Scientist: The target is a DUF2195 family protein from Enterobacteriaceae: MGNGCWILKYGCTVCTRNISEIPIYSSLRACVDIKPLKLRHVNNLLILNAEFTVKKNIQQCGCFYSFAHYVSVLLTQEPGEALTNPENHLQEGKFPLEKSRAQDLVISSESFWVKNKKLAVFIDCDWPGG

The starting minibinder is: MLEVKLDNNGKKQIVQQIDKTDLLLSIKIFYLEDTNTIIILVLYYDKKENRLRRVAITYPRKFTYEFVL

Colleague: All structures and binding effects discussed here are predicted by computation, not measured.

Scientist: The first design makes F30Y in the binder's third strand, where Phe30 rests against the target's Leu45. What happens?

Colleague: The score is about the same, so the starting design stays. Tyr30 also meets Leu45, and its hydroxyl seems to add little.

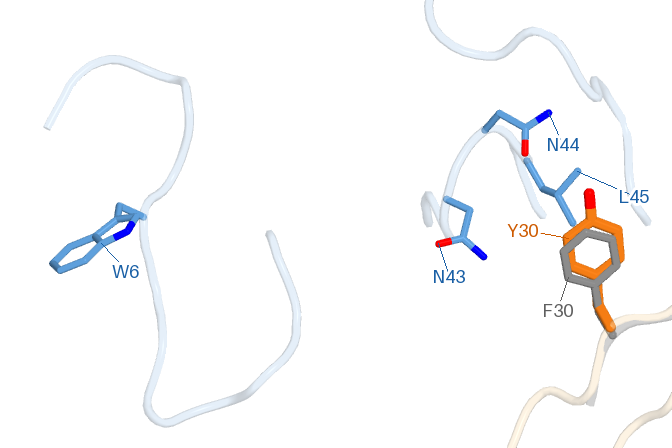
F30Y beside target Trp6, Asn43, Asn44 and Leu45, with the old side chain gray, the new one orange and target residues blue. Dashes in these pictures mark polar contacts in a single prediction; some don't hold up in repeat predictions, and the text doesn't count them.

Scientist: What about R53F, in the fifth strand? Arg53 forms a salt bridge with target Glu92.

Colleague: That design is inferior by the score. Phe53 only grazes Glu92, and the lost charge pairing is the likely cost.

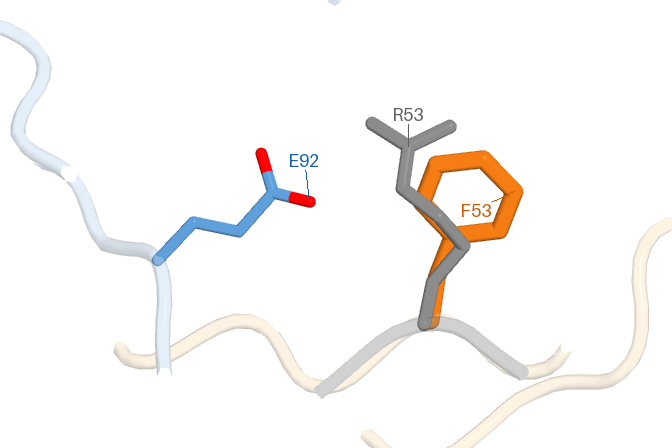
R53F beside target Glu92.

Scientist: F30L and Y31F come together in the third strand. Phe30 touches target Leu45, while Tyr31 has no steady partner on the target.

Colleague: They leave the score essentially level and are not kept. Leu30 hardly reaches Leu45, Phe31 makes no lasting contact, and binder Leu41 leaves target Val106. A ring at position 30 appears dispensable.

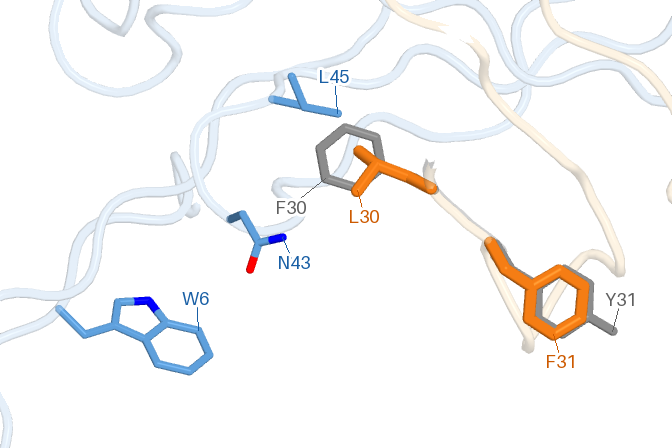
F30L and Y31F with target Trp6, Asn43 and Leu45.

Scientist: And T58I with F63Y? Thr58, in the fifth strand, hydrogen-bonds to target Gln103 and the backbones of Lys94 and Asp104. Phe63, in a loop, lies against target Pro96.

Colleague: This is superior by the score and becomes the best design so far. Ile58 keeps the backbone bond to Lys94 and trades the others for packing against target Tyr70, Asp104, Leu105 and Val106. Tyr63 stays on Pro96, while binder Leu41 loses Val106. Filling a largely nonpolar patch plausibly helps, though neither substitution is tested alone.

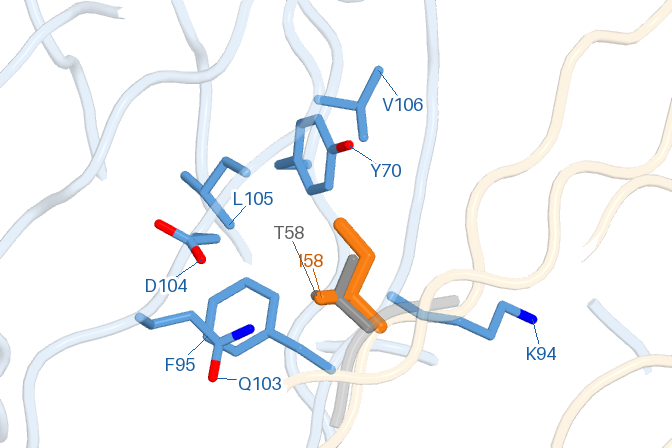
T58I among target Tyr70, Lys94, Phe95, Gln103, Asp104, Leu105 and Val106.

Scientist: On that background come Q16H and E66S. Gln16, in the second strand, hydrogen-bonds to target Lys94; Glu66, in the sixth, has no steady target contact.

Colleague: It is roughly a tie, so neither carries forward. His16 keeps the bond and also leans on Lys94, to no evident benefit, while Ser66 stays off the interface.

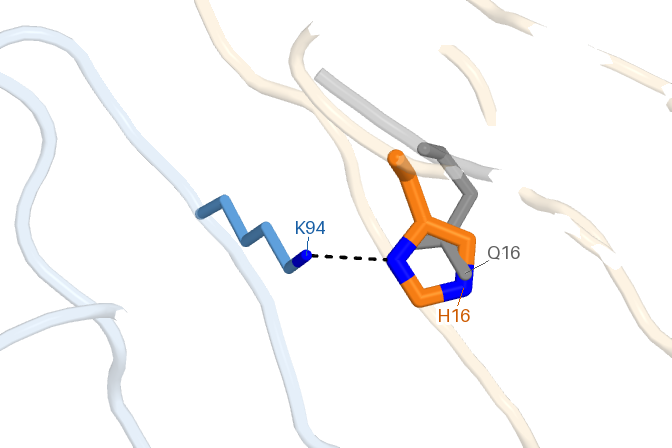
Q16H beside target Lys94.

Scientist: How do T37E and V55I fare? Thr37, in the fourth strand, brushes target Asp104, and Val55, in the fifth, sits against target Glu92.

Colleague: By the score, the pair is inferior. Ile55 still meets Glu92, but Glu37 puts a negative charge near Asp104, so repulsion may contribute. Binder Leu6, Gln16 and Leu32 also lose contacts.

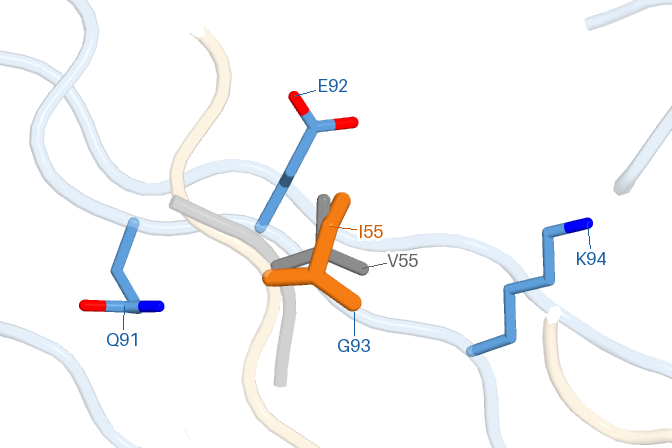
V55I with target Gln91, Glu92, Gly93 and Lys94.

Scientist: Take L32F with V55A. Leu32, in the third strand, touches target Val42, Ile47 and Asp104, and Val55 touches target Glu92.

Colleague: This design is also inferior by the score. Phe32 loses Asp104, Ala55 only skims target Gln91 and Glu92, and binder Ala56 and Ile58 come off target Val106. Looser packing is a plausible cause, arising from either substitution or both.

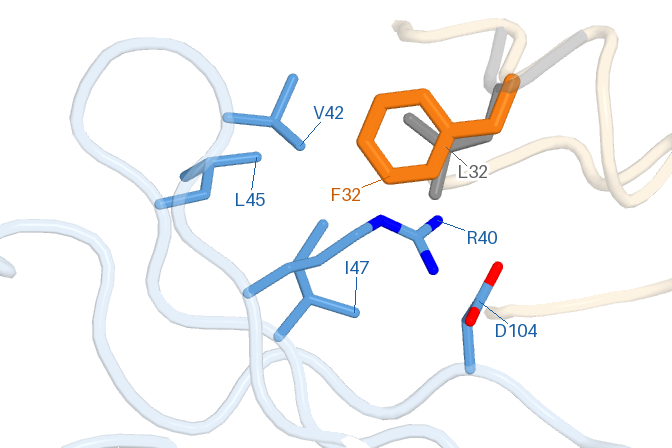
L32F with target Arg40, Val42, Leu45, Ile47 and Asp104.

Scientist: What of T35Q and T37H? The loop residue Thr35 touches and hydrogen-bonds to target Asp104, which Thr37 just brushes.

Colleague: The score hardly moves, and both threonines stay. Gln35 keeps only the packing, while His37 bonds to Asp104 and lies against it and target Gln103. One hydrogen bond may simply replace another.

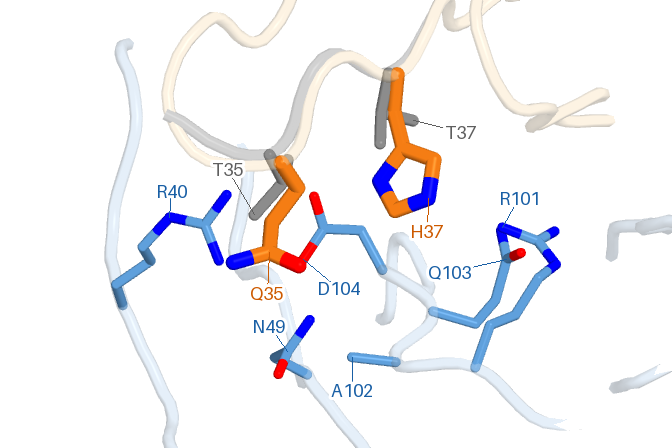
T35Q and T37H with target Arg40, Asn49, Arg101, Ala102, Gln103 and Asp104.

Scientist: Next are Q13D and A56I. Gln13, in the second strand, rests on target Phe67. Ala56, in the fifth, pairs its backbone with target Glu92 and Lys94 and touches Val106.

Colleague: The result is far inferior by the score. The binder cannot be placed reliably, so there are no contacts to interpret. Isoleucine might crowd the paired strands, or aspartate might suit the aromatic surface poorly.

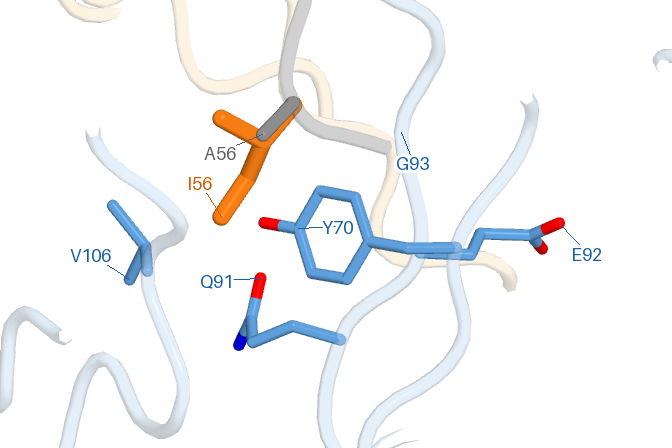
A56I with target Tyr70, Gln91, Glu92, Gly93 and Val106.

Scientist: And R54K with P60A, both in the fifth strand? Arg54 bonds through its backbone to target Gln91 and Glu92, and Pro60 lies against target Arg101.

Colleague: They give an inferior design by the score. Lys54 preserves the backbone bonds, but Ala60 scarcely reaches Arg101, and binder Ile58 loses target Val106. Reduced packing may be responsible, though an effect of the lysine cannot be excluded.

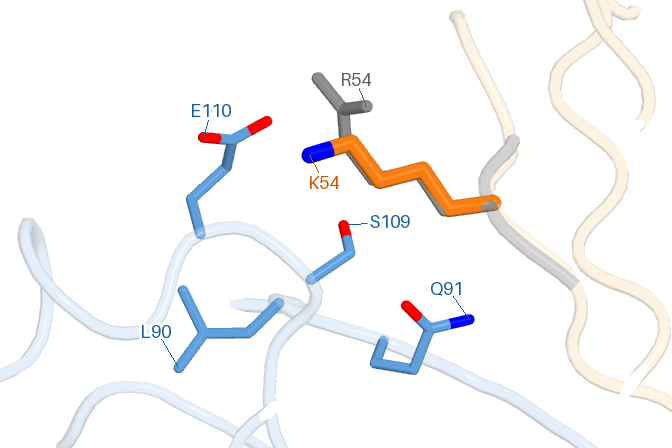
R54K with target Leu90, Gln91, Ser109 and Glu110.

Scientist: Consider I58Y with Y63F. Ile58 sits among target Tyr70, Asp104, Leu105 and Val106, and Tyr63 on target Pro96.

Colleague: By the score, that is inferior by a wide margin. Tyr58 hydrogen-bonds to Tyr70, Asp104 and Val106 but loses its backbone pairing with target Lys94. Binder Val15 and Gln16 lose their bonds to Lys94 too, and Phe63 leaves Pro96. Since the starting design accommodates Phe63, I suspect the large ring at 58 displaces the strand.

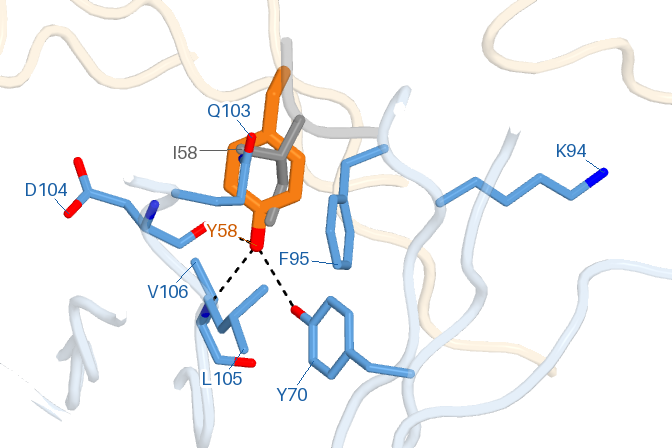
I58Y among target Tyr70, Lys94, Phe95, Gln103, Asp104, Leu105 and Val106.

Scientist: What do Q13L and V15W do? Both second-strand residues touch target Phe67, and Val15's backbone bonds to target Lys94.

Colleague: They score about even with the best design so far, which stands. Leu13 holds Phe67, but Trp15 has no stable contact. The binder's Met1 now meets target Gly129 and Gly130, and its Leu2 bonds to Lys94, perhaps compensating.

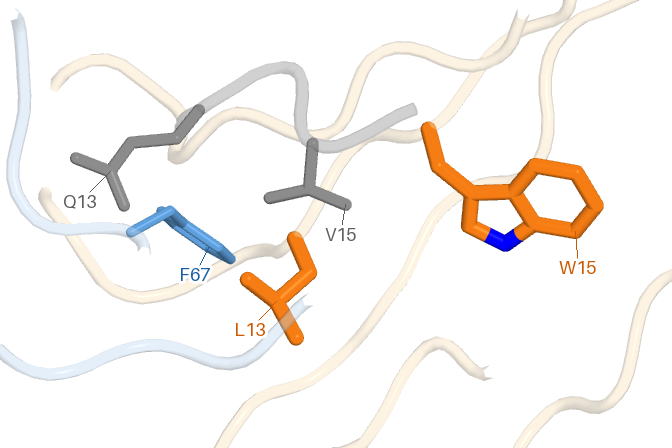
V15W and Q13L near target Phe67, with the old binder laid onto the new pose.

Scientist: Then A56M with I58F? Both original residues touch target Val106 and pair with the backbone of target Lys94.

Colleague: That combination is far inferior by the score. Met56 reaches target Tyr70, Leu105 and Val106, Phe58 shifts to target Arg101 and Gln103, and both lose the Lys94 pairing. The added bulk seems incompatible with closely paired strands.

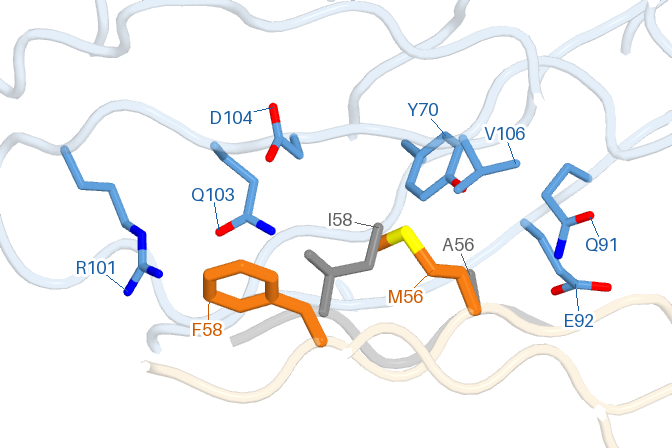
A56M and I58F with target Tyr70, Gln91, Glu92, Arg101, Gln103, Asp104 and Val106.

Scientist: Now D7E accompanies Q16H. Asp7, in the first strand, has no steady target contact, and Gln16 bonds to target Lys94.

Colleague: The design is superior by the score, and both substitutions carry forward. His16 bonds to and leans on Lys94, while Glu7 stays off the target. Binder Gln13 gains target Tyr65, and binder Leu41 regains target Val106. Q16H makes no difference alongside E66S, so the contacts do not clearly explain this gain.

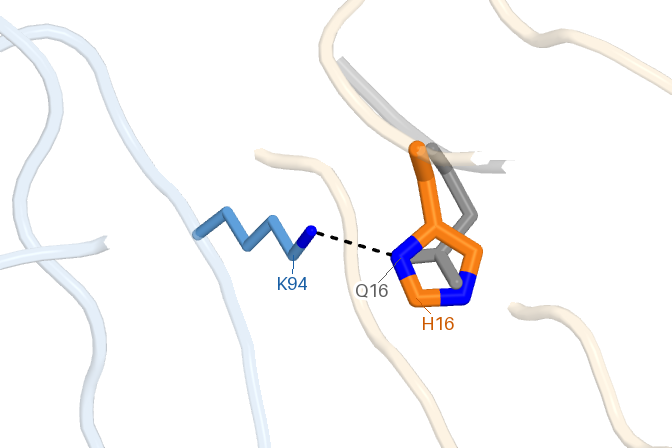
Q16H beside target Lys94.

Scientist: What about Q13T alone? Gln13 now lies against target Tyr65.

Colleague: Superior by the score, it becomes the best design so far. Thr13 touches both Tyr65 and target Phe67, although binder Leu41 loses target Val106. A short, branched side chain probably fits well against these rings.

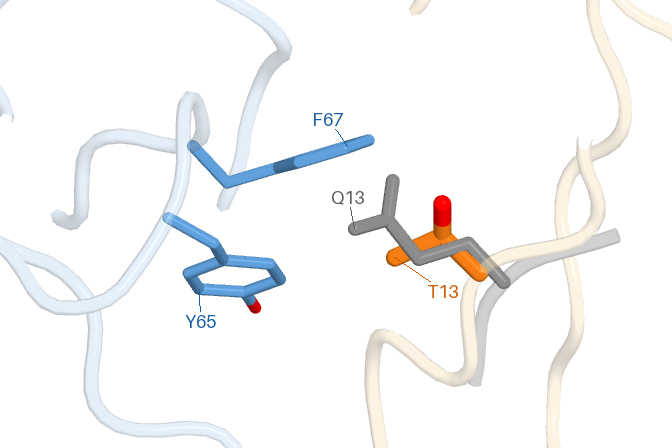
Q13T with target Tyr65 and Phe67.

Scientist: How about F30Y with E66S? Phe30 touches target Leu45, and Glu66 is off the interface.

Colleague: The score shows no real change, so neither is adopted. Tyr30 keeps Leu45, binder Leu41 loses it, and Ser66 finds no partner. Both substitutions seem merely tolerated.

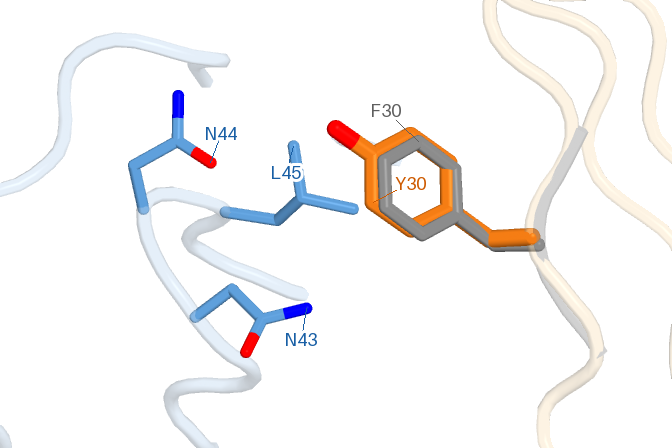
F30Y with target Asn43, Asn44 and Leu45.

Scientist: And I38T, in the fourth strand? Ile38 makes no steady contact with the target.

Colleague: It proves far inferior by the score. Thr38 makes none either, yet binder Leu6 and Thr13 lose target Phe67, and Thr13 also loses target Tyr65. Ile38 may support the binder's own fold in a way that a smaller, polar residue cannot.

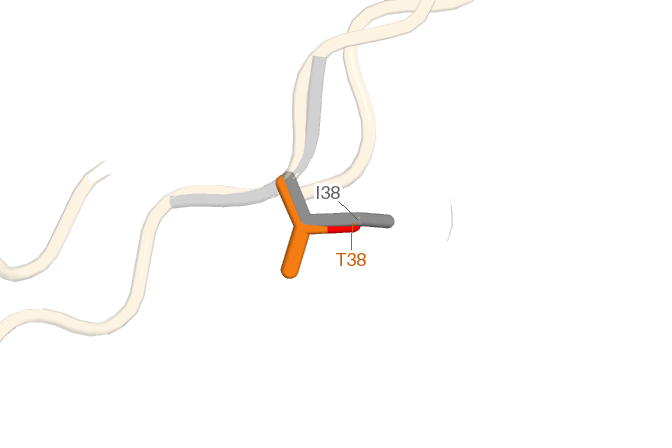
I38T, with no target residue close enough to draw.

Scientist: Suppose F30Y comes with I57V. Phe30 meets target Leu45, and Ile57, in the fifth strand, grazes target Lys94.

Colleague: That one is inferior by the score. Both new residues keep those contacts, while binder Leu41 moves from Leu45 to target Val106. F30Y is neutral elsewhere, which points toward I57V, perhaps through packing inside the binder.

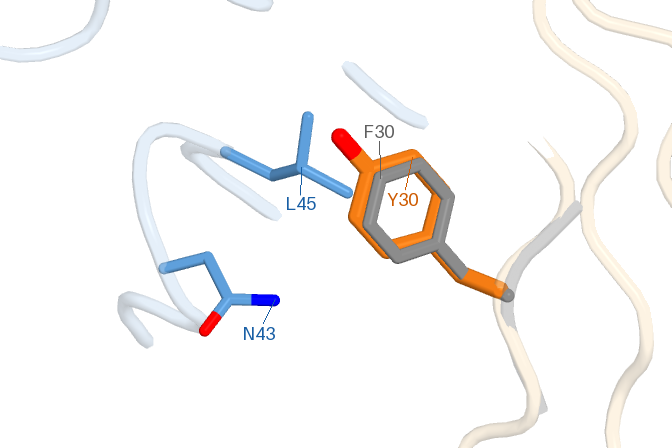
F30Y with target Asn43 and Leu45.

Scientist: And F30Y with Y59K? Phe30 touches target Leu45, and Tyr59, in the fifth strand, rests on target Pro96.

Colleague: The score is much the same, and neither is kept. Tyr30 holds Leu45 as binder Leu41 loses it, and Lys59 only skims Pro96, suggesting that the ring at 59 is not essential.

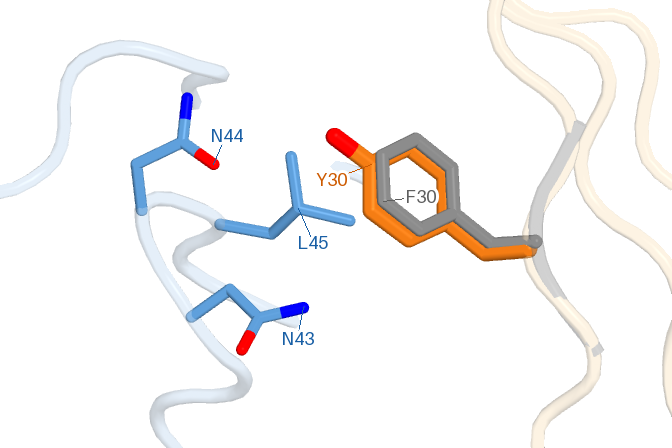
F30Y with target Asn43, Asn44 and Leu45.

Scientist: Which design is best overall?

Colleague: The one carrying D7E, Q13T, Q16H, T58I and F63Y. It is far superior to the start by the score, and its interface is predicted with confidence. Its sequence is: MLEVKLENNGKKTIVHQIDKTDLLLSIKIFYLEDTNTIIILVLYYDKKENRLRRVAIIYPRKYTYEFVL

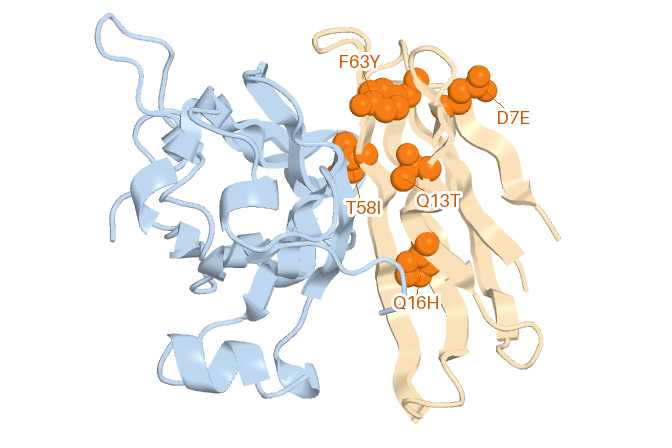
The final complex, with the target pale blue, the binder pale orange and side chains that differ from the start as orange spheres.

Scientist: So what does this target want from a binder?

Colleague: The predictions favor a strand whose backbone, at binder positions 54, 56 and 58, pairs with target Glu92 and Lys94. That goes with a small Ala56 and an aliphatic Ile58 against target Tyr70, Leu105 and Val106. Along the same strand, they favor a positive Arg53 and a nonpolar Val55 at target Glu92, and Pro60 on target Arg101.

On one flank, they favor a compact Thr13 against target Tyr65 and Phe67, with a hydrogen-bonding residue at 16 for target Lys94. On the other, the best design keeps nonpolar residues at 30 and 32 on target Leu45, Val42 and Ile47, and a hydrogen bond to target Asp104.

They disfavor replacing Arg53 with phenylalanine and, judging from paired substitutions, bulk at 56 or 58 and a negative charge at 37. They also favor leaving Ile38, and probably Ile57, intact, even though these binder residues have little or no contact with the target.